Biochemist: A loop phenylalanine, set between a run of acidic residues and a second phenylalanine, marks this site on a lipocalin-like domain-containing protein from an Alphaproteobacteria bacterium. The binder is a nanobody, numbered sequentially rather than by an antibody scheme.

The target is: MGIKLEELDGRYEIRSETSDGGPYRINGDGVTEVKDGRTYRKDQNGFIWESRFSISGKDKIMLESTLDPSLADEDFFIKDNKNNLTREKVTYKGELIVREERGRLVLRGEIKHGIVTTRITMTRINA

The starting nanobody is: QVQLQESGGGLVQPGGSLRLSCAASGTIIVPPPLGWYRQAPGKERELVASIRVRGITKYAESVEGRFTISRDNVKNTLYLQMNSLKPEDTAMYYCRDFDSDSWGQGTQVTVSS

Predicted complex (target, then binder):
């Protein structure tokens, strides 16, 4: 029996690493909440990050992450999927593998942001 | 928080040149105000040069005409070409992302005979 979308909800610890072709570097870690298969965050620069999860296989989920620069300072740009600079909203995609590790749900995979690859591990926090 | 890695510092004689690099790895956001700061022993950190995404530059008066800031927006890498170096340019040089208020670890530049 594969995982169902509602089973993804909860609080997660996120660890991520990124590379643009060189060595991977650890990003800031954090905690996020997945509710109704979605996450939402407005960062300190006014960027809006939204993600949606969907089931793509028995132990696989698709993560679609949308970055919206419209409320950020007009001098900011983001990289699109062709690695060009843009002020338009961009949707990035990645596939995560779902496993249970030590009684916790763990999502692992990669998301591509142009030439940047982000490795993500999300570990659900039990209450 | 953006991670910043400086490189290219070293020991040079007066009149020499160095090229500093700062890799802002792991971001899809290209912050418009990137800059170089420096801190000499016993002094406060000071702005050396900054550059916007669209190429608009600012320089400290003490380095104008000798230093050139540039960037590669695709790789989000900031450069500082330092020519005609003087002993007073001796400092730890830091890369800064003004919007995330992130700093690198710094790279030492020493100008001495």
């Amino acid at each position: 029996m594969g995982i169902k979308l509602e089973e993804l909800d909860g609080r997660y610890e996120i660890r991520s690493e990124t590379s643009d072709g060189g060595p991977y570097r650890i990003n800031g870690d954090g905690v996020t909440e997945v509710k109704d298969g979605r996450t939402y965050r407005k960062d300190q620069n006014g960027f809006i990050w939204e993600s949606r999860f969907s089931i793509s296989g028995k132990d696989k989920i698709m993560l679609e992450s949308t970055l919206d620069p419209s409320l950020a300072d007009e001098d900011f740009f983001i990289k699109d999927n062709k690695n060009n600079l843009t002020r338009e909203k961009v949707t990035y995609k990645g596939e995560l593998i779902v496993r249970e590790e030590r009684g916790r749900l763990v999502l692992r995979g990669e998301i591509k942001h142009g030439i940047v690859t982000t490795r993500i591990t999300m570990t659900r926090i039990n209450a | 928080q953006v991670q910043l890695q400086e490189s290219g510092g070293g020991l040079v004689q007066p009149g020499g040149s160095l090229r500093l690099s700062c890799a802002a790895s792991g971001t899809i956001i290209v912050p418009p105000p990137l800059g170089w700061y420096r801190q000499a022993p016993g002094k406060e950190r000071e702005l050396v040069a900054s550059i916007r995404v669209r190429g608009i530059t600012k320089y400290a008066e003490s380095v104008e005409g000798r230093f050139t800031i540039s960037r590669d927006n695709v790789k989000n890498t900031l450069y500082l070409q330092m020519n005609s170096l003087k002993p007073e340019d001796t400092a730890m040089y830091y890369c800064r992302d003004f919007d995330s208020d992130s700093w690198g670890q710094g790279t030492q530049v020493t100008v001495s005979s």

How do we judge an edit?

Structural biologist: We compare each mutant with the running best. All structures and binding effects here are computed, not measured.

Biochemist: What does F98D do in the binder's CDR3?

Structural biologist: Phe98 has no assignable contacts, because the starting nanobody cannot be placed reliably on the target. Predicted affinity is higher with the edit, and this becomes the running best. Asp98 makes no consistent contact, so the contacts don't explain the gain.

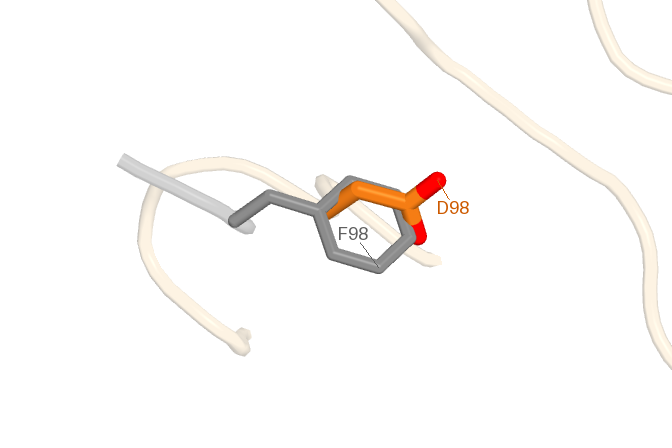
F98D, with no target residue near enough to draw; close-ups show old side chains in gray, new ones in orange and target residues in blue. Each close-up shows one of several predicted models, with close polar atoms joined by dashes; a bond that most other predictions lack is treated as absent in the text.

Biochemist: What about G26L+I28K+R54Y?

Structural biologist: In CDR1, Gly26 grazes target Thr18 and Asp20, while Ile28 nestles among target Trp49, Leu67, Tyr92, His113 and Val116. In CDR2, Arg54 lies against target Phe77 and hydrogen-bonds to the Glu74 backbone. Computed binding goes down sharply, leaving no dependable placement. Burying lysine in a largely hydrophobic pocket is a plausible cause, though it isn't isolated.

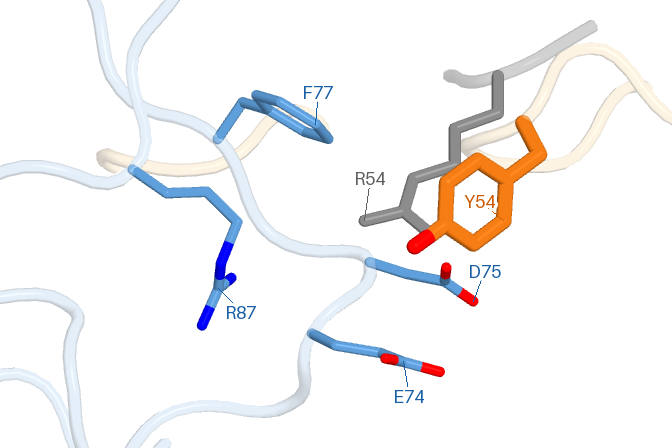
R54Y laid onto the earlier pose, with target Glu74, Asp75, Phe77 and Arg87.

Biochemist: And P32Q+R54A?

Structural biologist: CDR1's Pro32 rests on target Asp75 and Phe76, in the same loop that binder Arg54 touches. This is a poorer predicted binder, with an uncertain position. Losing either proline's rigidity or arginine's reach could be responsible.

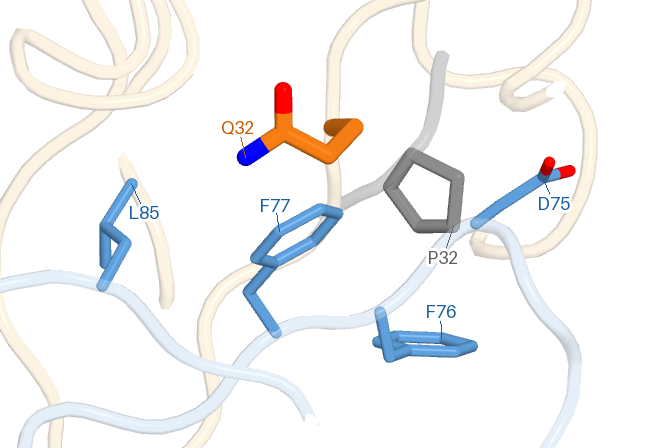
P32Q with target Asp75, Phe76, Phe77 and Leu85.

Biochemist: How does D99Y+D101N fare in CDR3?

Structural biologist: Binder Asp99 only brushes target Phe76, and Asp101 has no regular partner. Predicted affinity is essentially unchanged, so the pair isn't kept. Tyr99 does settle against Phe76, while Asn101 stays unengaged. An added contact need not bring a gain.

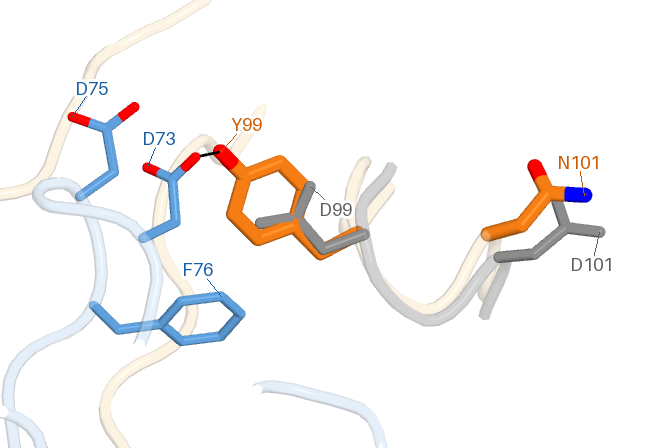
D99Y+D101N with target Asp73, Asp75 and Phe76.

Biochemist: What happens with P32E+R52V?

Structural biologist: Besides replacing binder Pro32 on the target loop, it removes CDR2's Arg52, which forms a salt bridge with target Asp75. The predicted effect is negative, and no clear binding mode emerges. Adding an acid and removing a base probably suits this acidic loop badly.

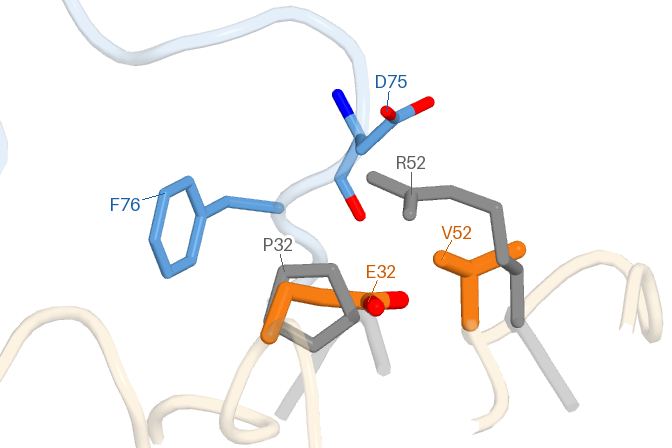
P32E+R52V with target Asp75 and Phe76.

Biochemist: And V53F alone?

Structural biologist: CDR2's Val53 sits against target Phe77. Computed binding goes down. The model cannot place this mutant with confidence, and a phenyl ring may be too bulky where valine fits.

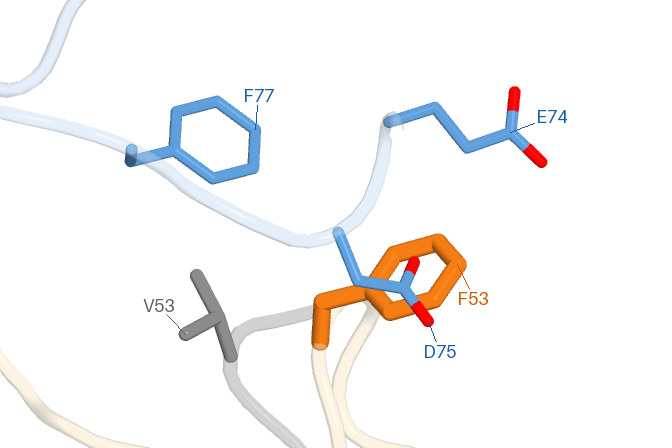
V53F laid onto the earlier pose, with target Glu74, Asp75 and Phe77.

Biochemist: What does I29N do?

Structural biologist: CDR1's Ile29 contacts the rings of target Phe47 and Phe76. Predicted affinity is much lower, and the complex becomes ill-defined. Asparagine is not much smaller but is polar, which suggests these rings need a hydrophobic partner.

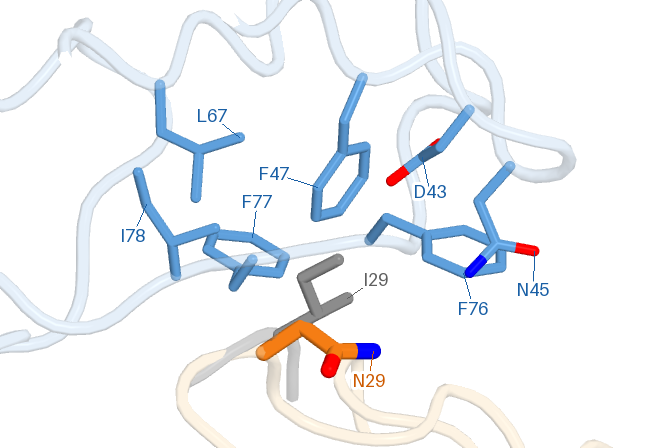
I29N with nearby target residues, including Phe47, Leu67 and Phe76.

Biochemist: How about I28Y+I29Y+V30L?

Structural biologist: Binder Ile28 fills the pocket at target Trp49, and its backbone hydrogen-bonds to that of Lys79. Binder Ile29 meets the two rings, while Val30 pairs backbones with target Phe77 and also touches Lys79. The mutant is a far poorer predicted binder, without a trustworthy pose. Larger side chains may crowd this stretch and disrupt its backbone pairing, but no single edit can be blamed.

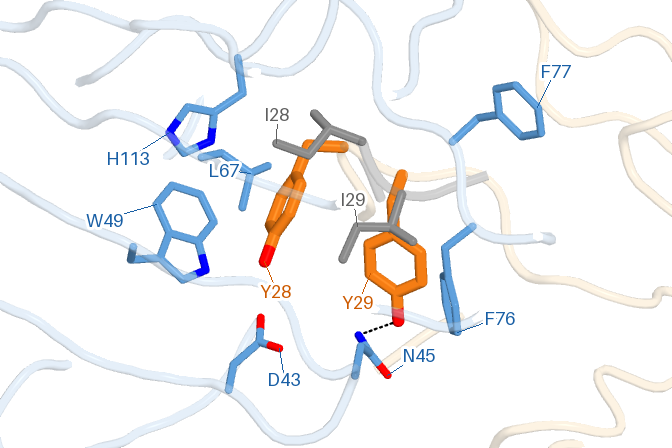
I28Y+I29Y with target residues including Trp49, Leu67, Phe76 and His113.

Biochemist: And P32F+D99M?

Structural biologist: Both original residues touch target Phe76, Pro32 closely and Asp99 lightly. Computed binding goes down, and the new contacts cannot be trusted. Every Pro32 replacement so far accompanies a loss, hinting that proline shapes CDR1, although each comes with another edit.

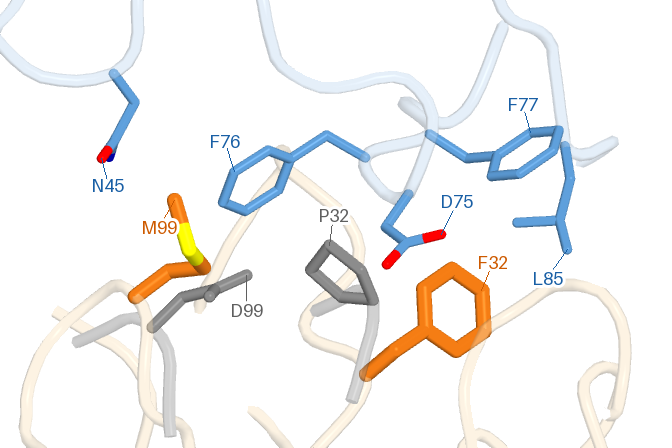
P32F+D99M with target Asn45, Asp75, Phe76, Phe77 and Leu85.

Biochemist: What about R54H by itself?

Structural biologist: Binder Arg54 reaches across target Phe77 to the Glu74 backbone. The predicted effect is strongly negative, with no settled arrangement. Histidine is shorter and mostly neutral, so length, positive charge or both probably matter beside this acidic loop.

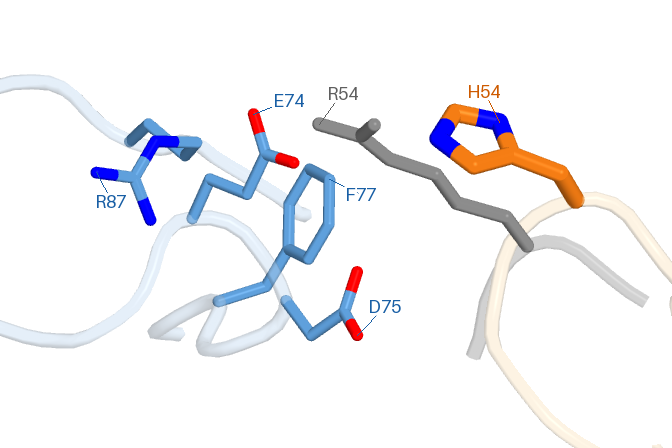
R54H laid onto the earlier pose, with target Glu74, Asp75, Phe77 and Arg87.

Biochemist: How does I29V+R52Y compare?

Structural biologist: It trims the isoleucine touching target Phe47 and Phe76 and replaces the arginine paired with target Asp75. Predicted affinity is lower, and the placement is unreliable. Looser packing, the missing charge or both could account for it.

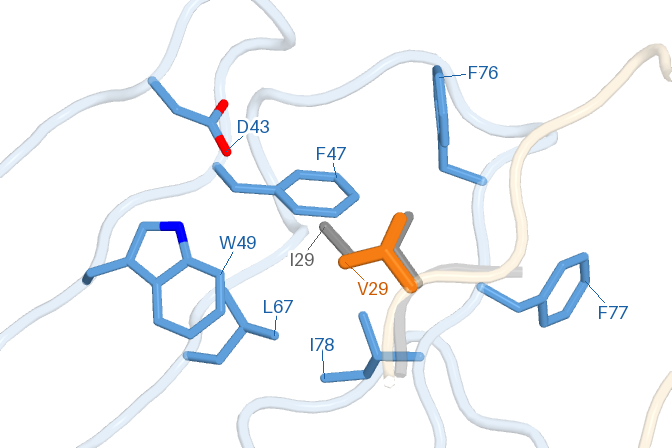
I29V with target residues including Phe47, Trp49 and Phe76.

Biochemist: And I29Y+V30Y+D99E?

Structural biologist: Binder Ile29 and Val30 lie along target Phe76 and Phe77, with binder Asp99 at the fringe. Computed binding goes down steeply, and no convincing complex forms. Two tyrosines may overfill the space, though the glutamate's share is unknown.

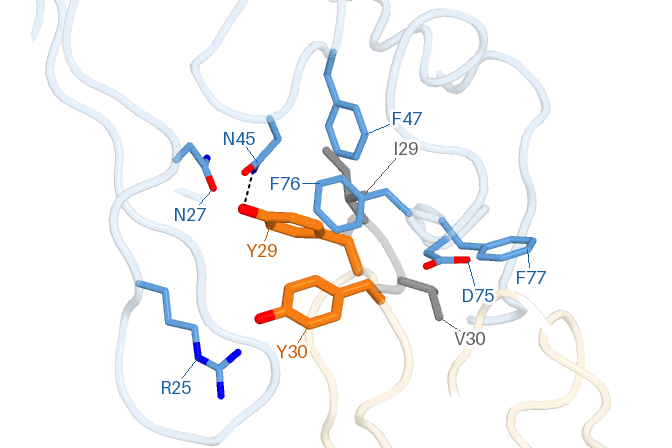
I29Y+V30Y with target residues including Phe47, Phe76 and Phe77.

Biochemist: What does R52N do alone?

Structural biologist: Binder Arg52's contact is its salt bridge with target Asp75. This is a much poorer predicted binder, whose position is unresolved. Short, neutral asparagine cannot form that bridge, the likely cause, and the earlier losses with valine and tyrosine fit this reading.

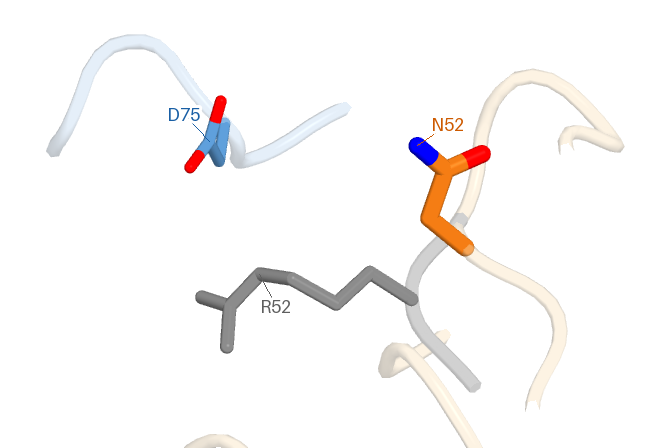
R52N with target Asp75.

Biochemist: What about P33R+D99Y+S100T?

Structural biologist: Neither CDR1's Pro33 nor CDR3's Ser100 has a lasting contact, and Asp99 skims target Phe76. Predicted affinity is much higher, making this the running best. Tyr99 leans on Phe76, while Arg33 and Thr100 find no steady partner. Binder Arg54 also comes near the like-charged target Arg87. These contacts don't explain so large a gain, since D99Y brings none alongside D101N. An effect on loop shape or overall charge is possible.

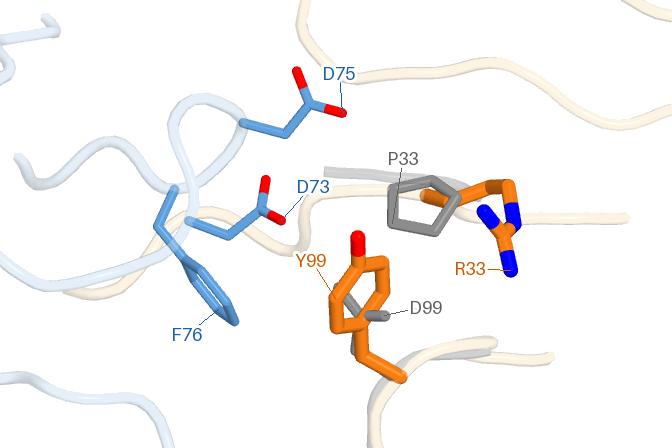
P33R+D99Y with target Asp73, Asp75 and Phe76.

Biochemist: And T27R+L34M in CDR1?

Structural biologist: Binder Thr27 lightly touches target Lys79 and Val116, and Leu34 has no consistent contact. The predicted effect is positive, so both edits join the running best. Arg27 makes a backbone hydrogen bond to Lys79, while Met34 stays unengaged. Binder Val2 gains packing and a backbone hydrogen bond with target Asn27. Meanwhile, binder Gln3, Val30 and Arg54 lose their contacts with target Arg25, Lys79 and Glu74, respectively. The gain may reflect a resettling of the interface, and neither edit can take sole credit.

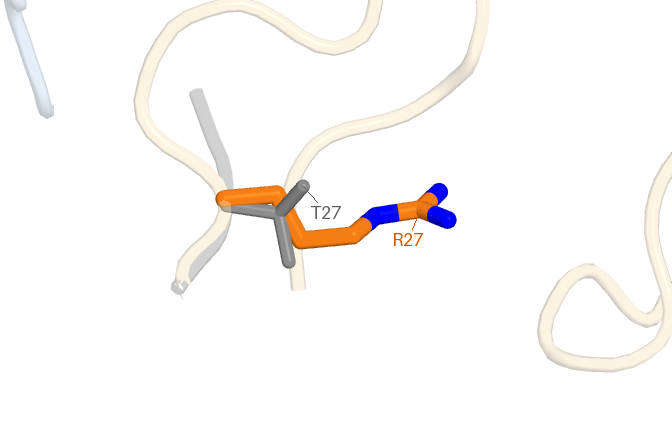
T27R, with no target residue near enough to draw.

Biochemist: How does P31N+R52F+Y99G fare?

Structural biologist: Binder Pro31 and Tyr99 both press on target Phe76, Tyr99 also meets target Asn45, and Arg52 bridges to target Asp75. Computed binding goes down a long way. Asn31 merely grazes Phe76, Gly99 loses contact, and Phe52 touches Asp75 without pairing charges. Binder Gln1 also loses a backbone hydrogen bond to target Asn27. Uncovering Phe76 and breaking the salt bridge probably both contribute.

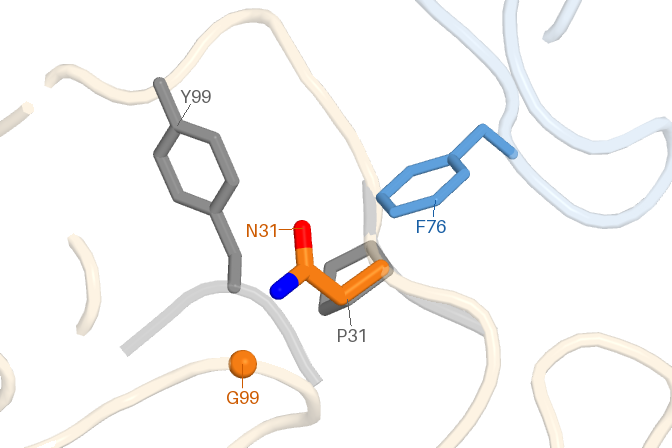
P31N+Y99G with target Phe76, the old binder laid onto the new pose.

Biochemist: Which design is best overall?

Structural biologist: The one carrying T27R+P33R+L34M+F98D+D99Y+S100T. It is a far better predicted binder than the start, with a confidently modelled interface.

Its sequence is: QVQLQESGGGLVQPGGSLRLSCAASGRIIVPPRMGWYRQAPGKERELVASIRVRGITKYAESVEGRFTISRDNVKNTLYLQMNSLKPEDTAMYYCRDDYTDSWGQGTQVTVSS

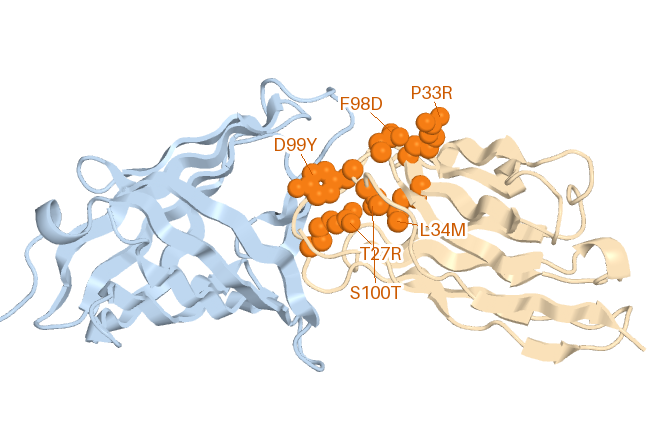
The whole final complex, with the target pale blue, the binder pale orange and side chains that differ from the start as orange spheres.

Biochemist: So what does this target want from a binder?

Structural biologist: The predictions favor a compact, hydrophobic CDR1. Binder Ile28 fills the pocket of target Trp49, Leu67, Tyr92 and His113, and Ile29 meets target Phe47, Trp49 and Phe76. The backbones of binder Ile28 and Val30 pair with target Lys79 and Phe77. Binder Pro31, Pro32 and Tyr99 cover target Phe76, and the small Val53 suits target Phe77.

They also favor long, positive side chains at binder positions 52 and 54, where both arginines form salt bridges with target Asp75 in the final model. The binder's N-terminus adds contacts with the target strand carrying Arg25 and Asn27.

They disfavor polar or bulky replacements across binder positions 28 to 32, although only I29N is tested alone there, as well as phenylalanine at 53 and the loss of either CDR2 arginine. The predicted gains come from keeping that core and editing positions around it that have little or no established contact with the target.